Client: How does a small protein grip a surface that mixes greasy side chains, exposed backbone and charges of both signs? My target is an LVIVD repeat-containing protein from Bacteroidota, possibly just one domain of it, and my binder is a 63-residue minibinder.

Target sequence: MMRSVHLVLSLLSLSLSACIETREDLPDEAIGLAPIYAVEDWQDIDIDGPQEIAQLGKLYYKAPFLFATERARGIHVFDNSDPTAPQPLAFLKIAGNSDLAIKGNVLYANNVSDLVAIDIRTFDSIRVLDREVEAFAVEGARFPEGYEGYFECVDEEMGVVVGWYETTLQQPKCWR

Starting binder: MTLSDADFDPNDVQVSGDMTQISAELSEAPDPDHFYLTVQMIVPDGDGTEEQRVRLLAKKPPR

Folding the sequences together gives this model.
Amino acid sequence: MMRSVHLVLSLLSLSLSACIETREDLPDEAIGLAPIYAVEDWQDIDIDGPQEIAQLGKLYYKAPFLFATERARGIHVFDNSDPTAPQPLAFLKIAGNSDLAIKGNVLYANNVSDLVAIDIRTFDSIRVLDREVEAFAVEGARFPEGYEGYFECVDEEMGVVVGWYETTLQQPKCWR
Amino acid sequence: MTLSDADFDPNDVQVSGDMTQISAELSEAPDPDHFYLTVQMIVPDGDGTEEQRVRLLAKKPPR
């Protein structure tokens, strides 16, 4: 017990240092998650030319195509006819997207709270075949679900959070 | 090591559809702002299967 008194006093001094030291948020920068806010036209789905993969979510193979989700933003489409040289074809802009499934020539994807069905017989233009409004609950409104680490604090004045993306955070103030 | 390099584990890449992942690995790309993700996978080929190696170019997270 004699070490307890000196250790307690040292721990009080070290607890200020340990709070600083154990708060790994001392760095000015950290890799973490930043929120994606719903825009007024978030139900609008579009097709763009190929884009770079940045926040890969899931790979999905359906010959001759390879699909890759870009977390909370949409789906990259590759022509995989030659698997040694997959060719970027397009990017399906789908706000809040995290998953897809394909049956026949129809791609099903989440769009925030909605389920959309997209005709994939061509990638020259977007053709939405059906939409089920509010098919899903929207998770992660204030913090990223299933994540431990730094994240950008949600600014509720910016809108409803529809997803999270990985980025370098400057002086992060939120963590879990 | 950078937090971005340490935080991307190629073995955590989710796969689905008509594929089974055998392995995934990262490698350097010529542009230092990018990297390759290479996925070895088994896909259907007629009545059987075939191994494919697909290499994708991805952008590193911003610093």

Consultant: It has to cover the nonpolar patches while repaying polar groups for the water they lose. Here a binder loop makes backbone hydrogen bonds with target Leu59 and Tyr61, while the binder's third strand lies across target Ile53, Leu66, Phe78 and Pro86. All the structures and binding effects we discuss are computed, not measured.

Client: Is K59G an upgrade over the starting design?

Consultant: No, it is predicted to be a large downgrade. Binder Lys59, in the third strand, makes a backbone hydrogen bond with target Ile53, and with glycine the binder has no reliable placement. Glycine can form the same bond, but its flexibility may loosen the strand that presents it.

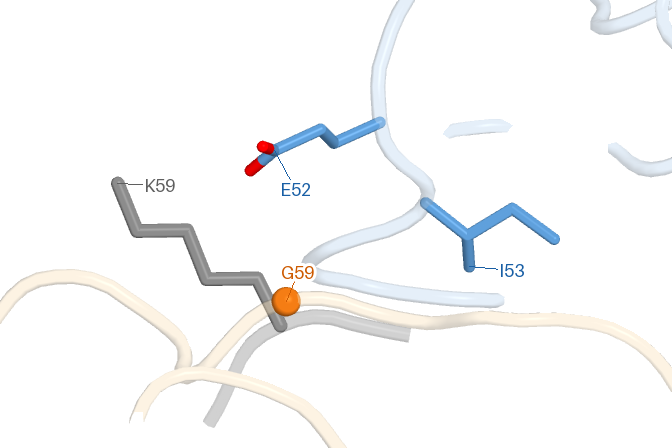
K59G beside target Glu52 and Ile53, with the old side chain gray, the new one orange and target residues blue. Only one of the repeated predictions is pictured each time, with dashes for its possible hydrogen bonds; the description keeps to bonds found in a majority of the models.

Client: How would you classify Q14Y+V15F+M19V+V54W: enhancing, neutral or detrimental?

Consultant: Strongly detrimental, by prediction. In the binder's loop, Gln14 rests against target Lys58, Val15 grazes target Leu59, and Met19 covers target Leu59 and Tyr61. Binder Val54, in the third strand, meets target Pro86. The candidate finds no dependable fit. The added aromatic rings may crowd the interface, but no single substitution can be blamed.

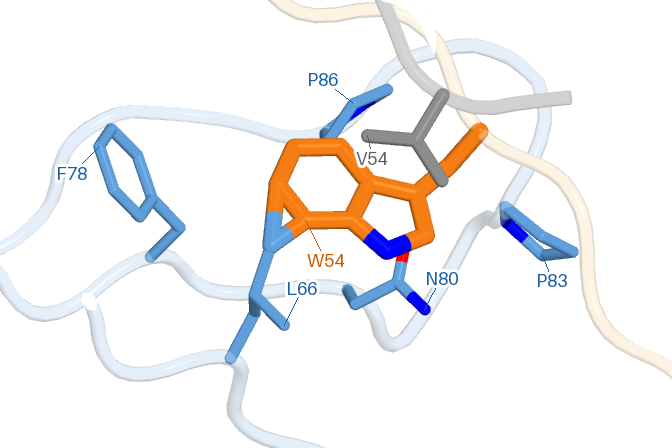
V54W with target Leu66, Phe78, Asn80, Pro83 and Pro86.

Client: Is binding gained or reduced with D7T+Q14E?

Consultant: Gained, in the prediction, so this becomes the working design. Binder Asp7 sits in a loop near the like charge of target Glu166, and neutral threonine removes that pairing. Binder Glu14 keeps glutamine's packing on target Lys58 and its backbone bond to target Leu59, and adds a salt bridge to the lysine. Both changes make electrostatic sense, though their shares are unresolved.

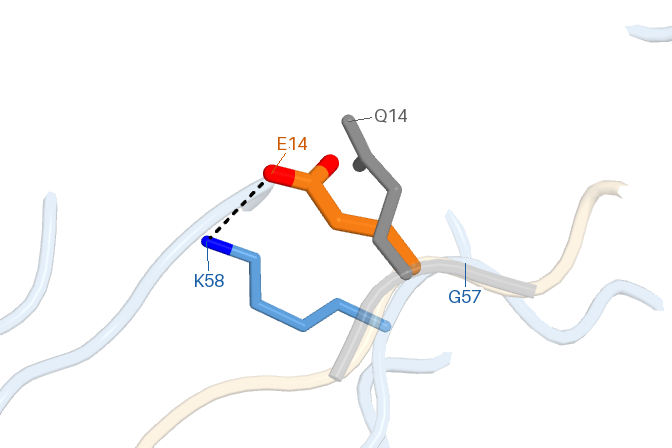
Q14E with target Gly57 and Lys58.

Client: Would E14D be preferred over the working design?

Consultant: No, the two are predicted to bind about equally, and Glu14 stays. Aspartate keeps the packing and backbone bond but, being a carbon shorter, loses the salt bridge to target Lys58. That suggests the bridge itself is worth little, although a nearby negative charge may still help.

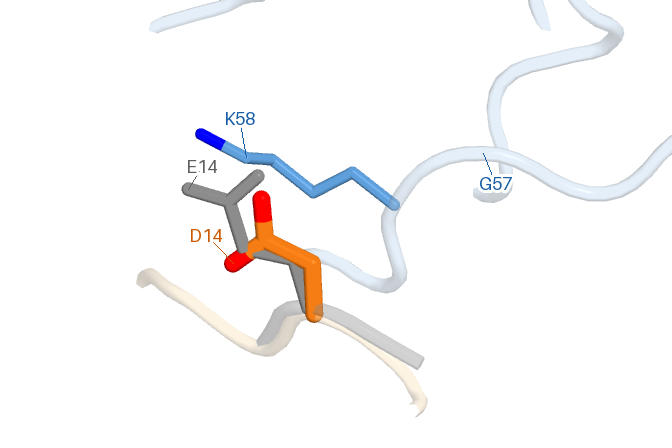
E14D with target Gly57 and Lys58.

Client: Is T7Q+Q52H+V54A+A58F expected to enhance or reduce affinity?

Consultant: It is expected to reduce it sharply. In the binder's third strand, His52 keeps glutamine's contact with target Pro83 but loses its hydrogen bond to target Asn80, and Ala54 only brushes target Pro86. Binder Phe58 extends alanine's contact with target Ile53 to target Ala54 and Leu56, while binder Gln7, like threonine, makes only glancing contact. The extra aromatic packing apparently cannot rescue the combination.

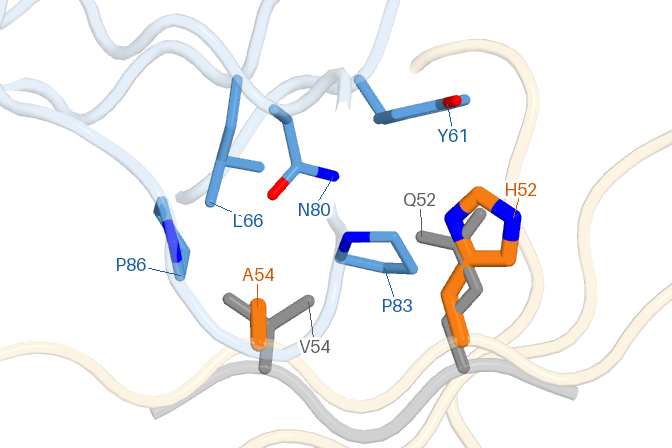
V54A and Q52H with target Tyr61, Leu66, Asn80, Pro83 and Pro86.

Client: Any binding penalty from V54F alone?

Consultant: Yes, a heavy predicted penalty. Binder Val54 fits against target Pro86, whereas the phenylalanine candidate has no convincing bound arrangement. The ring is probably awkward to accommodate here, however hydrophobic its surroundings.

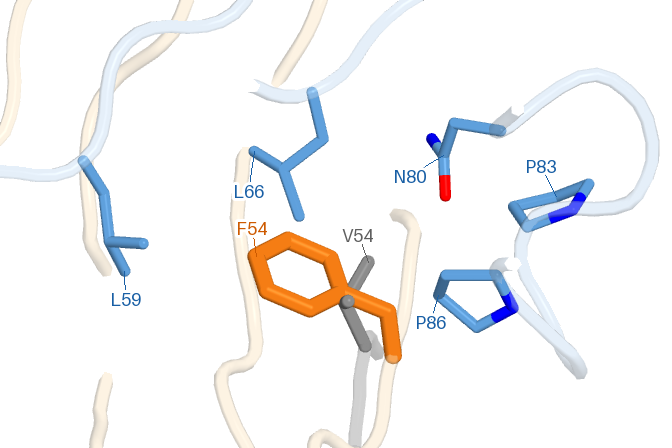
V54F with target Leu59, Leu66, Asn80, Pro83 and Pro86.

Client: Is F8Y+D18R+V54I+L56Y an upgrade?

Consultant: No, the models make it a major downgrade, with the docking left uncertain. In the working design, binder Phe8 touches target Leu56, binder Asp18 forms a salt bridge with target Lys62, and binder Val54 meets target Pro86. Binder Leu56 nestles among target Ile53, Leu66, Phe78 and Pro86. Arginine would face a like charge, and tyrosine at 56 would bring bulk and a hydroxyl into a greasy patch. Either could hurt, but neither is isolated.

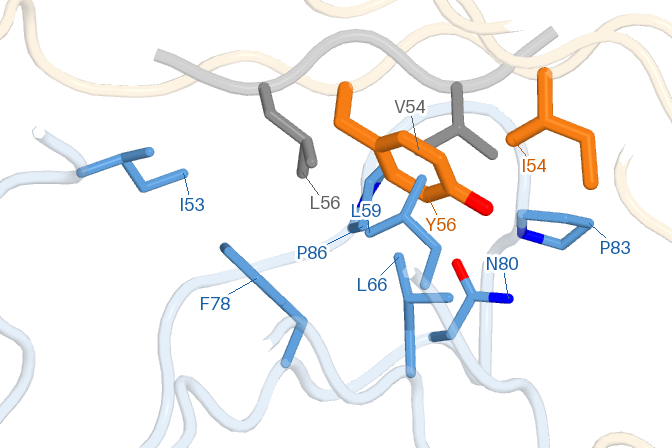
L56Y and V54I with target Ile53, Leu59, Leu66, Phe78, Asn80, Pro83 and Pro86.

Client: Is L56V enhancing, neutral or detrimental?

Consultant: Severely detrimental in the calculation. Binder Leu56 reaches from the third strand into that hydrophobic cluster, and with valine no trustworthy complex emerges. Valine is also nonpolar, but it is shorter and branches next to the backbone, so leucine's reach and shape probably matter.

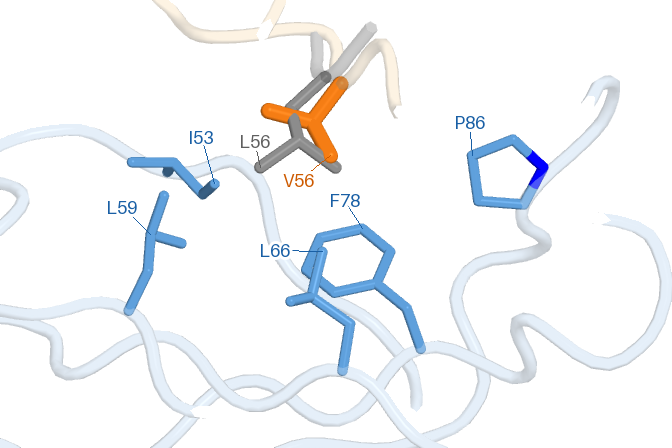
L56V with target Ile53, Leu59, Leu66, Phe78 and Pro86.

Client: Do we gain or lose binding with E14Q+D18E+Q52E+K59Q?

Consultant: We lose a great deal, as modelled, and the binder's position becomes unclear. The substitutions remove binder Glu14's charge beside target Lys58, lengthen the acid facing target Lys62, replace the amide bonded to target Asn80, and alter the residue whose backbone pairs with target Ile53. Each looks mild, but together they disturb polar contacts across the site.

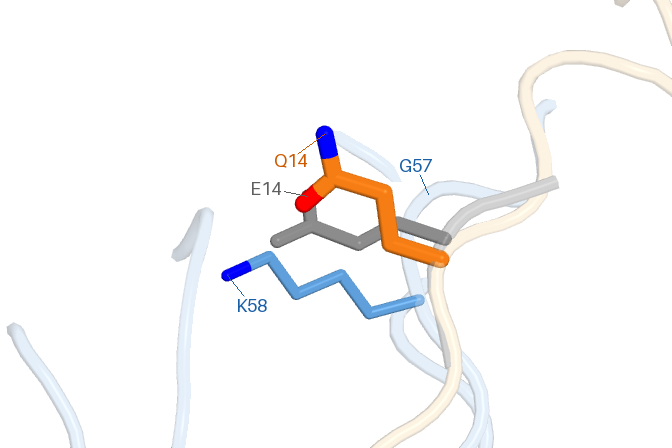
E14Q with target Gly57 and Lys58.

Client: Would F8E+V43Q+R55A+L57V engage the target better?

Consultant: No, the working design is predicted to bind far better, and this candidate has no settled placement. Binder Phe8 and Val43, the latter in the second strand, lie against target Leu56 and Tyr61 respectively, and both become polar. Binder Arg55 and Leu57 only skim the target, but trimming them could affect the third strand. Weaker hydrophobic contact and a less stable fold are both plausible.

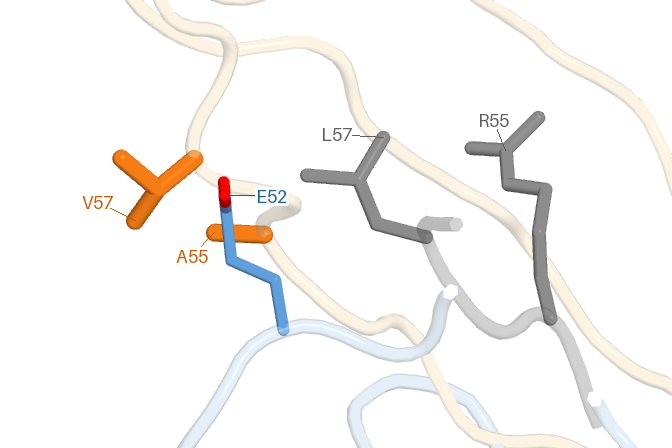
L57V and R55A near target Glu52, with the candidate laid onto the earlier design's pose.

Client: Should I expect M19Y+Q52Y+K59R+R63T to raise or lower affinity?

Consultant: Expect it to be much lower, with no well-defined complex. Tyrosines replace binder Met19, which covers target Leu59 and Tyr61, and binder Gln52, which bonds to target Asn80. The rigid rings may fit poorly where flexible chains sit. Arginine retains the charge at binder position 59, and binder Arg63 has no lasting target contact, but neither change can be cleared.

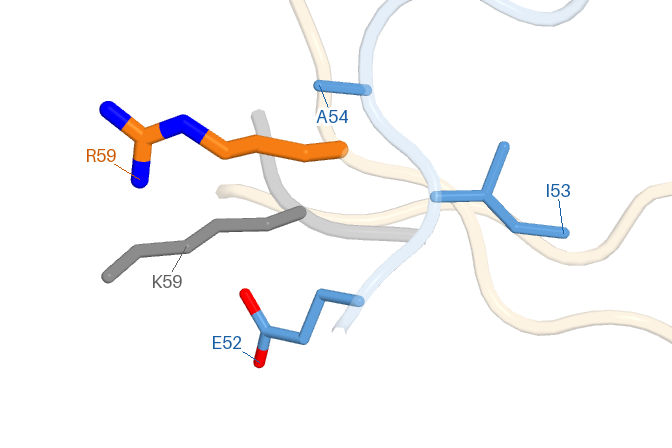
K59R with target Glu52, Ile53 and Ala54.

Client: Does G17S+R55L carry a binding penalty?

Consultant: Yes, a large computed one, and the fit becomes unreliable. Binder Gly17 only grazes target Tyr60 and Tyr61, and binder Arg55 only grazes target Pro86, so the contacts don't explain it. Glycine may permit a loop shape that its backbone-bonded neighbours need, but that is conjecture.

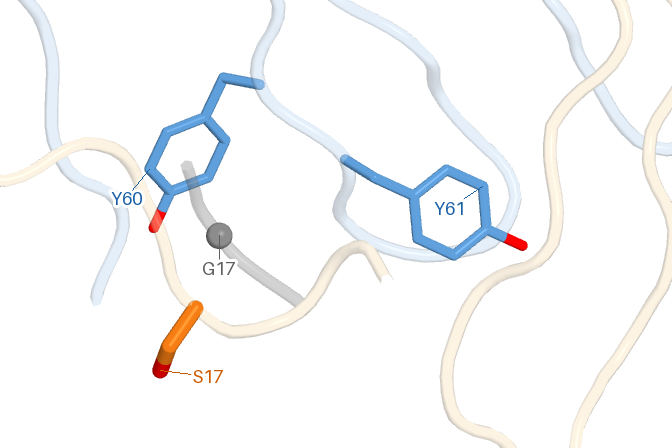
G17S near target Tyr60 and Tyr61, with the candidate laid onto the earlier design's pose.

Client: Is V15T+G17A+L57F+R63Y a step up?

Consultant: No, it is a long predicted step down, without a credible docked structure. Binder Val15, Gly17 and Leu57 lightly touch target Leu59, Tyr61 and Ile53 respectively, and binder Arg63 has no steady partner. Again the contacts say little. Losing Gly17 is common to this candidate and the previous one, which is suggestive but does not isolate it.

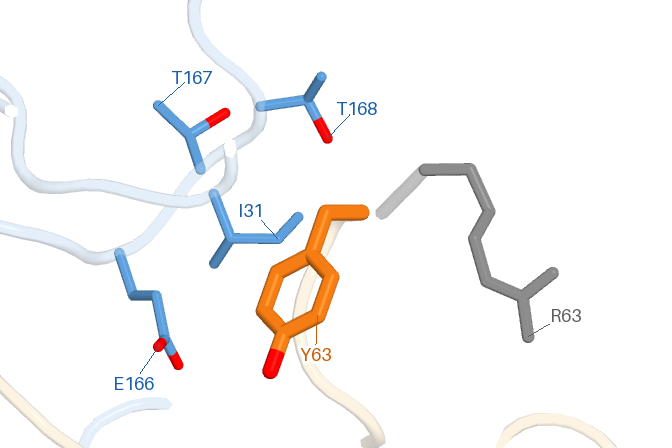
R63Y with target Ile31, Glu166, Thr167 and Thr168.

Client: How do you classify V54S?

Consultant: Neutral, by prediction, so Val54 stays. Binder Ser54 still meets target Pro86 and adds hydrogen bonds to target Asn80 and the backbone of target Pro83. Elsewhere, packing shifts, binder Gln52 loses its bond to target Asn80, and binder Glu14 loses its salt bridge. The gains and losses seem to cancel, and a small polar residue appears acceptable here.

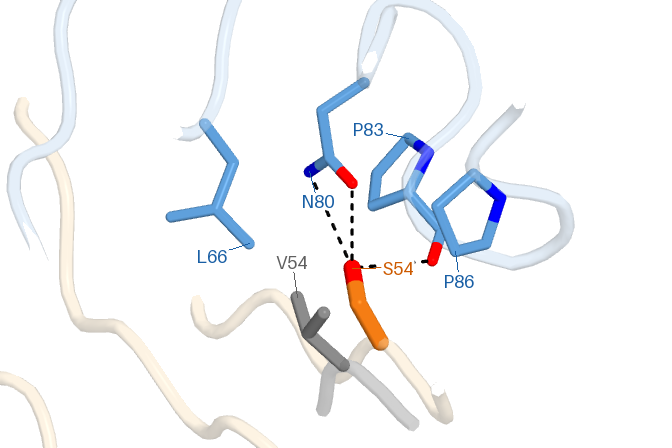
V54S with target Leu66, Asn80, Pro83 and Pro86.

Client: Is binding gained or reduced with F8V?

Consultant: The prediction is a gain, and Val8 enters the working design. Like phenylalanine, it packs from the loop against target Leu56, while binder Val13 loses its contact with that residue. The contacts don't account for the improvement, though a smaller side chain may let the loop settle more easily.

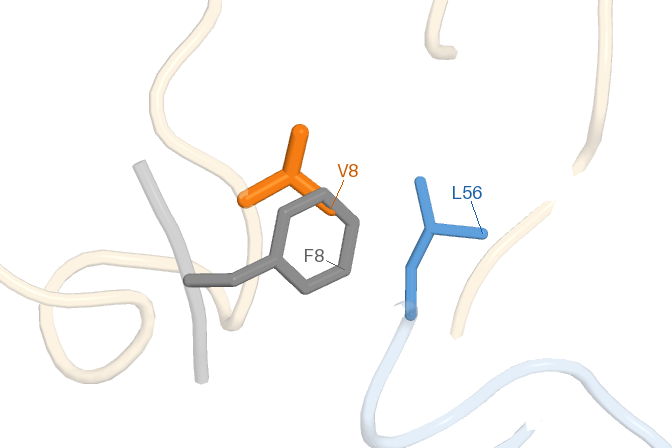
F8V with target Leu56.

Client: Would V54F+A58Q be preferred over that design?

Consultant: No, the working design is modelled to bind better. Binder Phe54 trades valine's contact with target Pro86 for target Tyr61, Leu66, Asn80 and Pro83. Binder Gln58 keeps alanine's contact with target Ile53 and reaches target Leu56, which binder Val8 no longer packs against. Touching more of the target need not mean fitting it better.

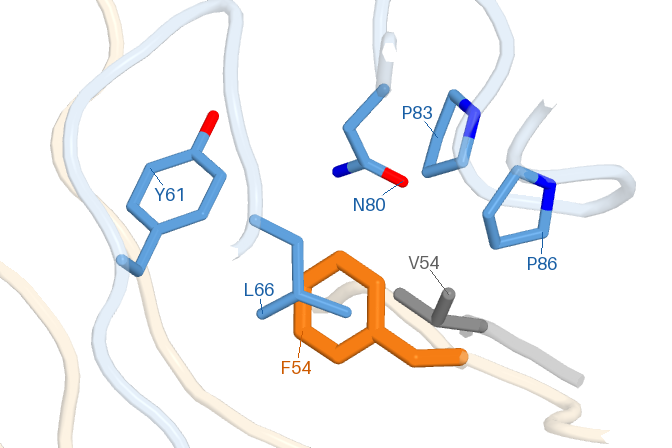
V54F with target Tyr61, Leu66, Asn80, Pro83 and Pro86.

Client: Is R53T+V54F expected to enhance or reduce affinity?

Consultant: To reduce it greatly, the calculation says. Binder position 53, in the third strand, only brushes target Pro83 with either side chain. Binder Phe54 leaves target Pro86 for target Leu66 and Asn80, and the binder's loop picks up some packing. Every candidate carrying Phe54 fares worse, so the ring is the likelier culprit.

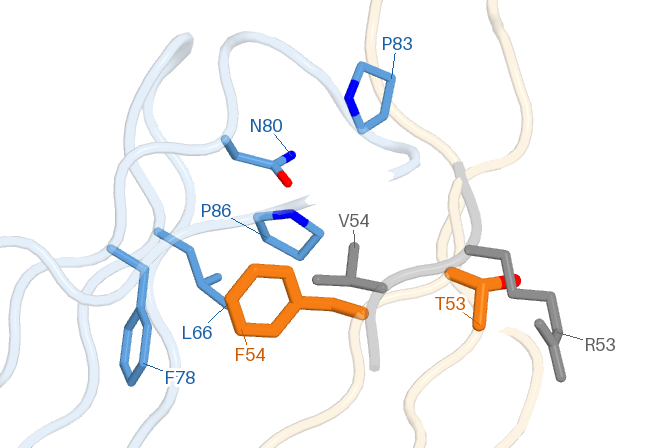
V54F and R53T with target Leu66, Phe78, Asn80, Pro83 and Pro86.

Client: Any penalty from N11S+M19A+M41I+P61R?

Consultant: None, it is a predicted bonus, and all four substitutions are kept. Binder Pro61 has little target contact, whereas Arg61 reaches from its loop to pack on target Ile31 and form a salt bridge with target Glu166. Binder Ala19 keeps methionine's contact with target Tyr61 but gives up target Leu59. Binder Ile41, in the second strand, largely withdraws from target Tyr61, and position 11 remains without a steady partner.

The binder's loop also resettles: Val15 packs on target Leu59, Ser16 gains a hydrogen bond to that residue's backbone, and Asp18 packs on target Tyr61. Some packing by binder Val13, Ser16 and Val54 is lost. The arginine is an attractive explanation, but the credit belongs to the group.

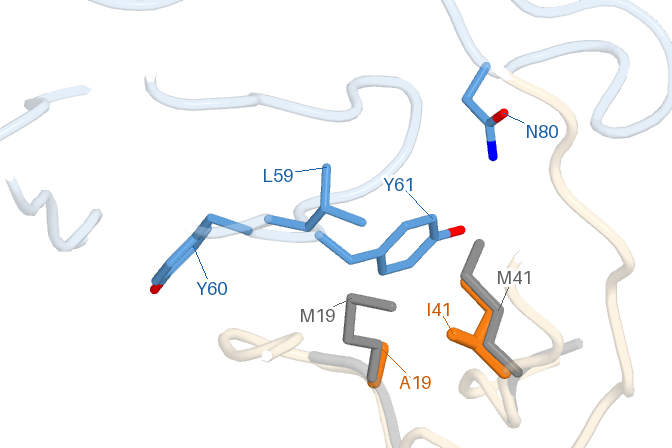
M19A and M41I with target Leu59, Tyr60, Tyr61 and Asn80.

Client: Which design comes out best overall?

Consultant: That one, carrying D7T+F8V+N11S+Q14E+M19A+M41I+P61R. It is predicted to bind far better than the start, with a confidently modelled interface in which binder Thr7 also hydrogen-bonds to the backbone of target Ala54.

Final binder: MTLSDATVDPSDVEVSGDATQISAELSEAPDPDHFYLTVQIIVPDGDGTEEQRVRLLAKKRPR

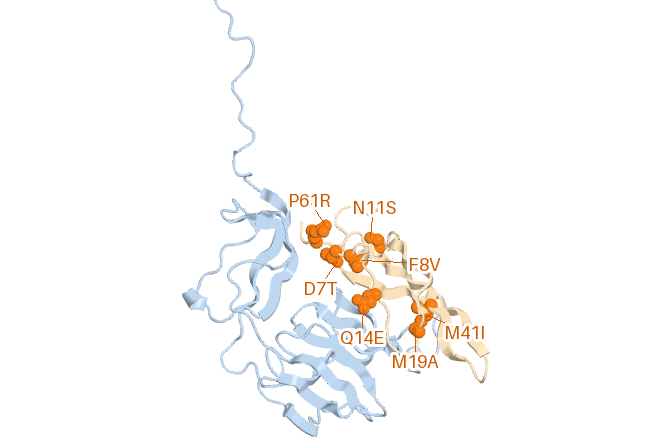
The whole final complex, with the target pale blue, the binder pale orange and side chains that differ from the start as orange spheres.

Client: So what does this target want from a binder?

Consultant: The predictions favor leucine at binder position 56, filling the patch formed by target Ile53, Leu59, Leu66, Phe78 and Pro86. Around it, they favor backbone pairing from binder residues 14, 16 and 18 to target Leu59 and Tyr61, and from binder Lys59 to target Ile53. Binder Ala19 and Val43 cover target Tyr61, binder Ala58 meets target Ile53, and binder His34 and Gln52 hydrogen-bond to target Glu52 and Asn80.

They also favor complementary charges, though this evidence comes mostly from grouped substitutions: acids at binder positions 14 and 18 facing target Lys58 and Lys62, with neutral Thr7 and positive Arg61 on the side of target Glu166. Compact side chains suit the binder elsewhere, with valine at 8 and valine or serine at 54. The predictions argue against phenylalanine at 54, valine at 56 and glycine at 59, and more tentatively against replacing Gly17.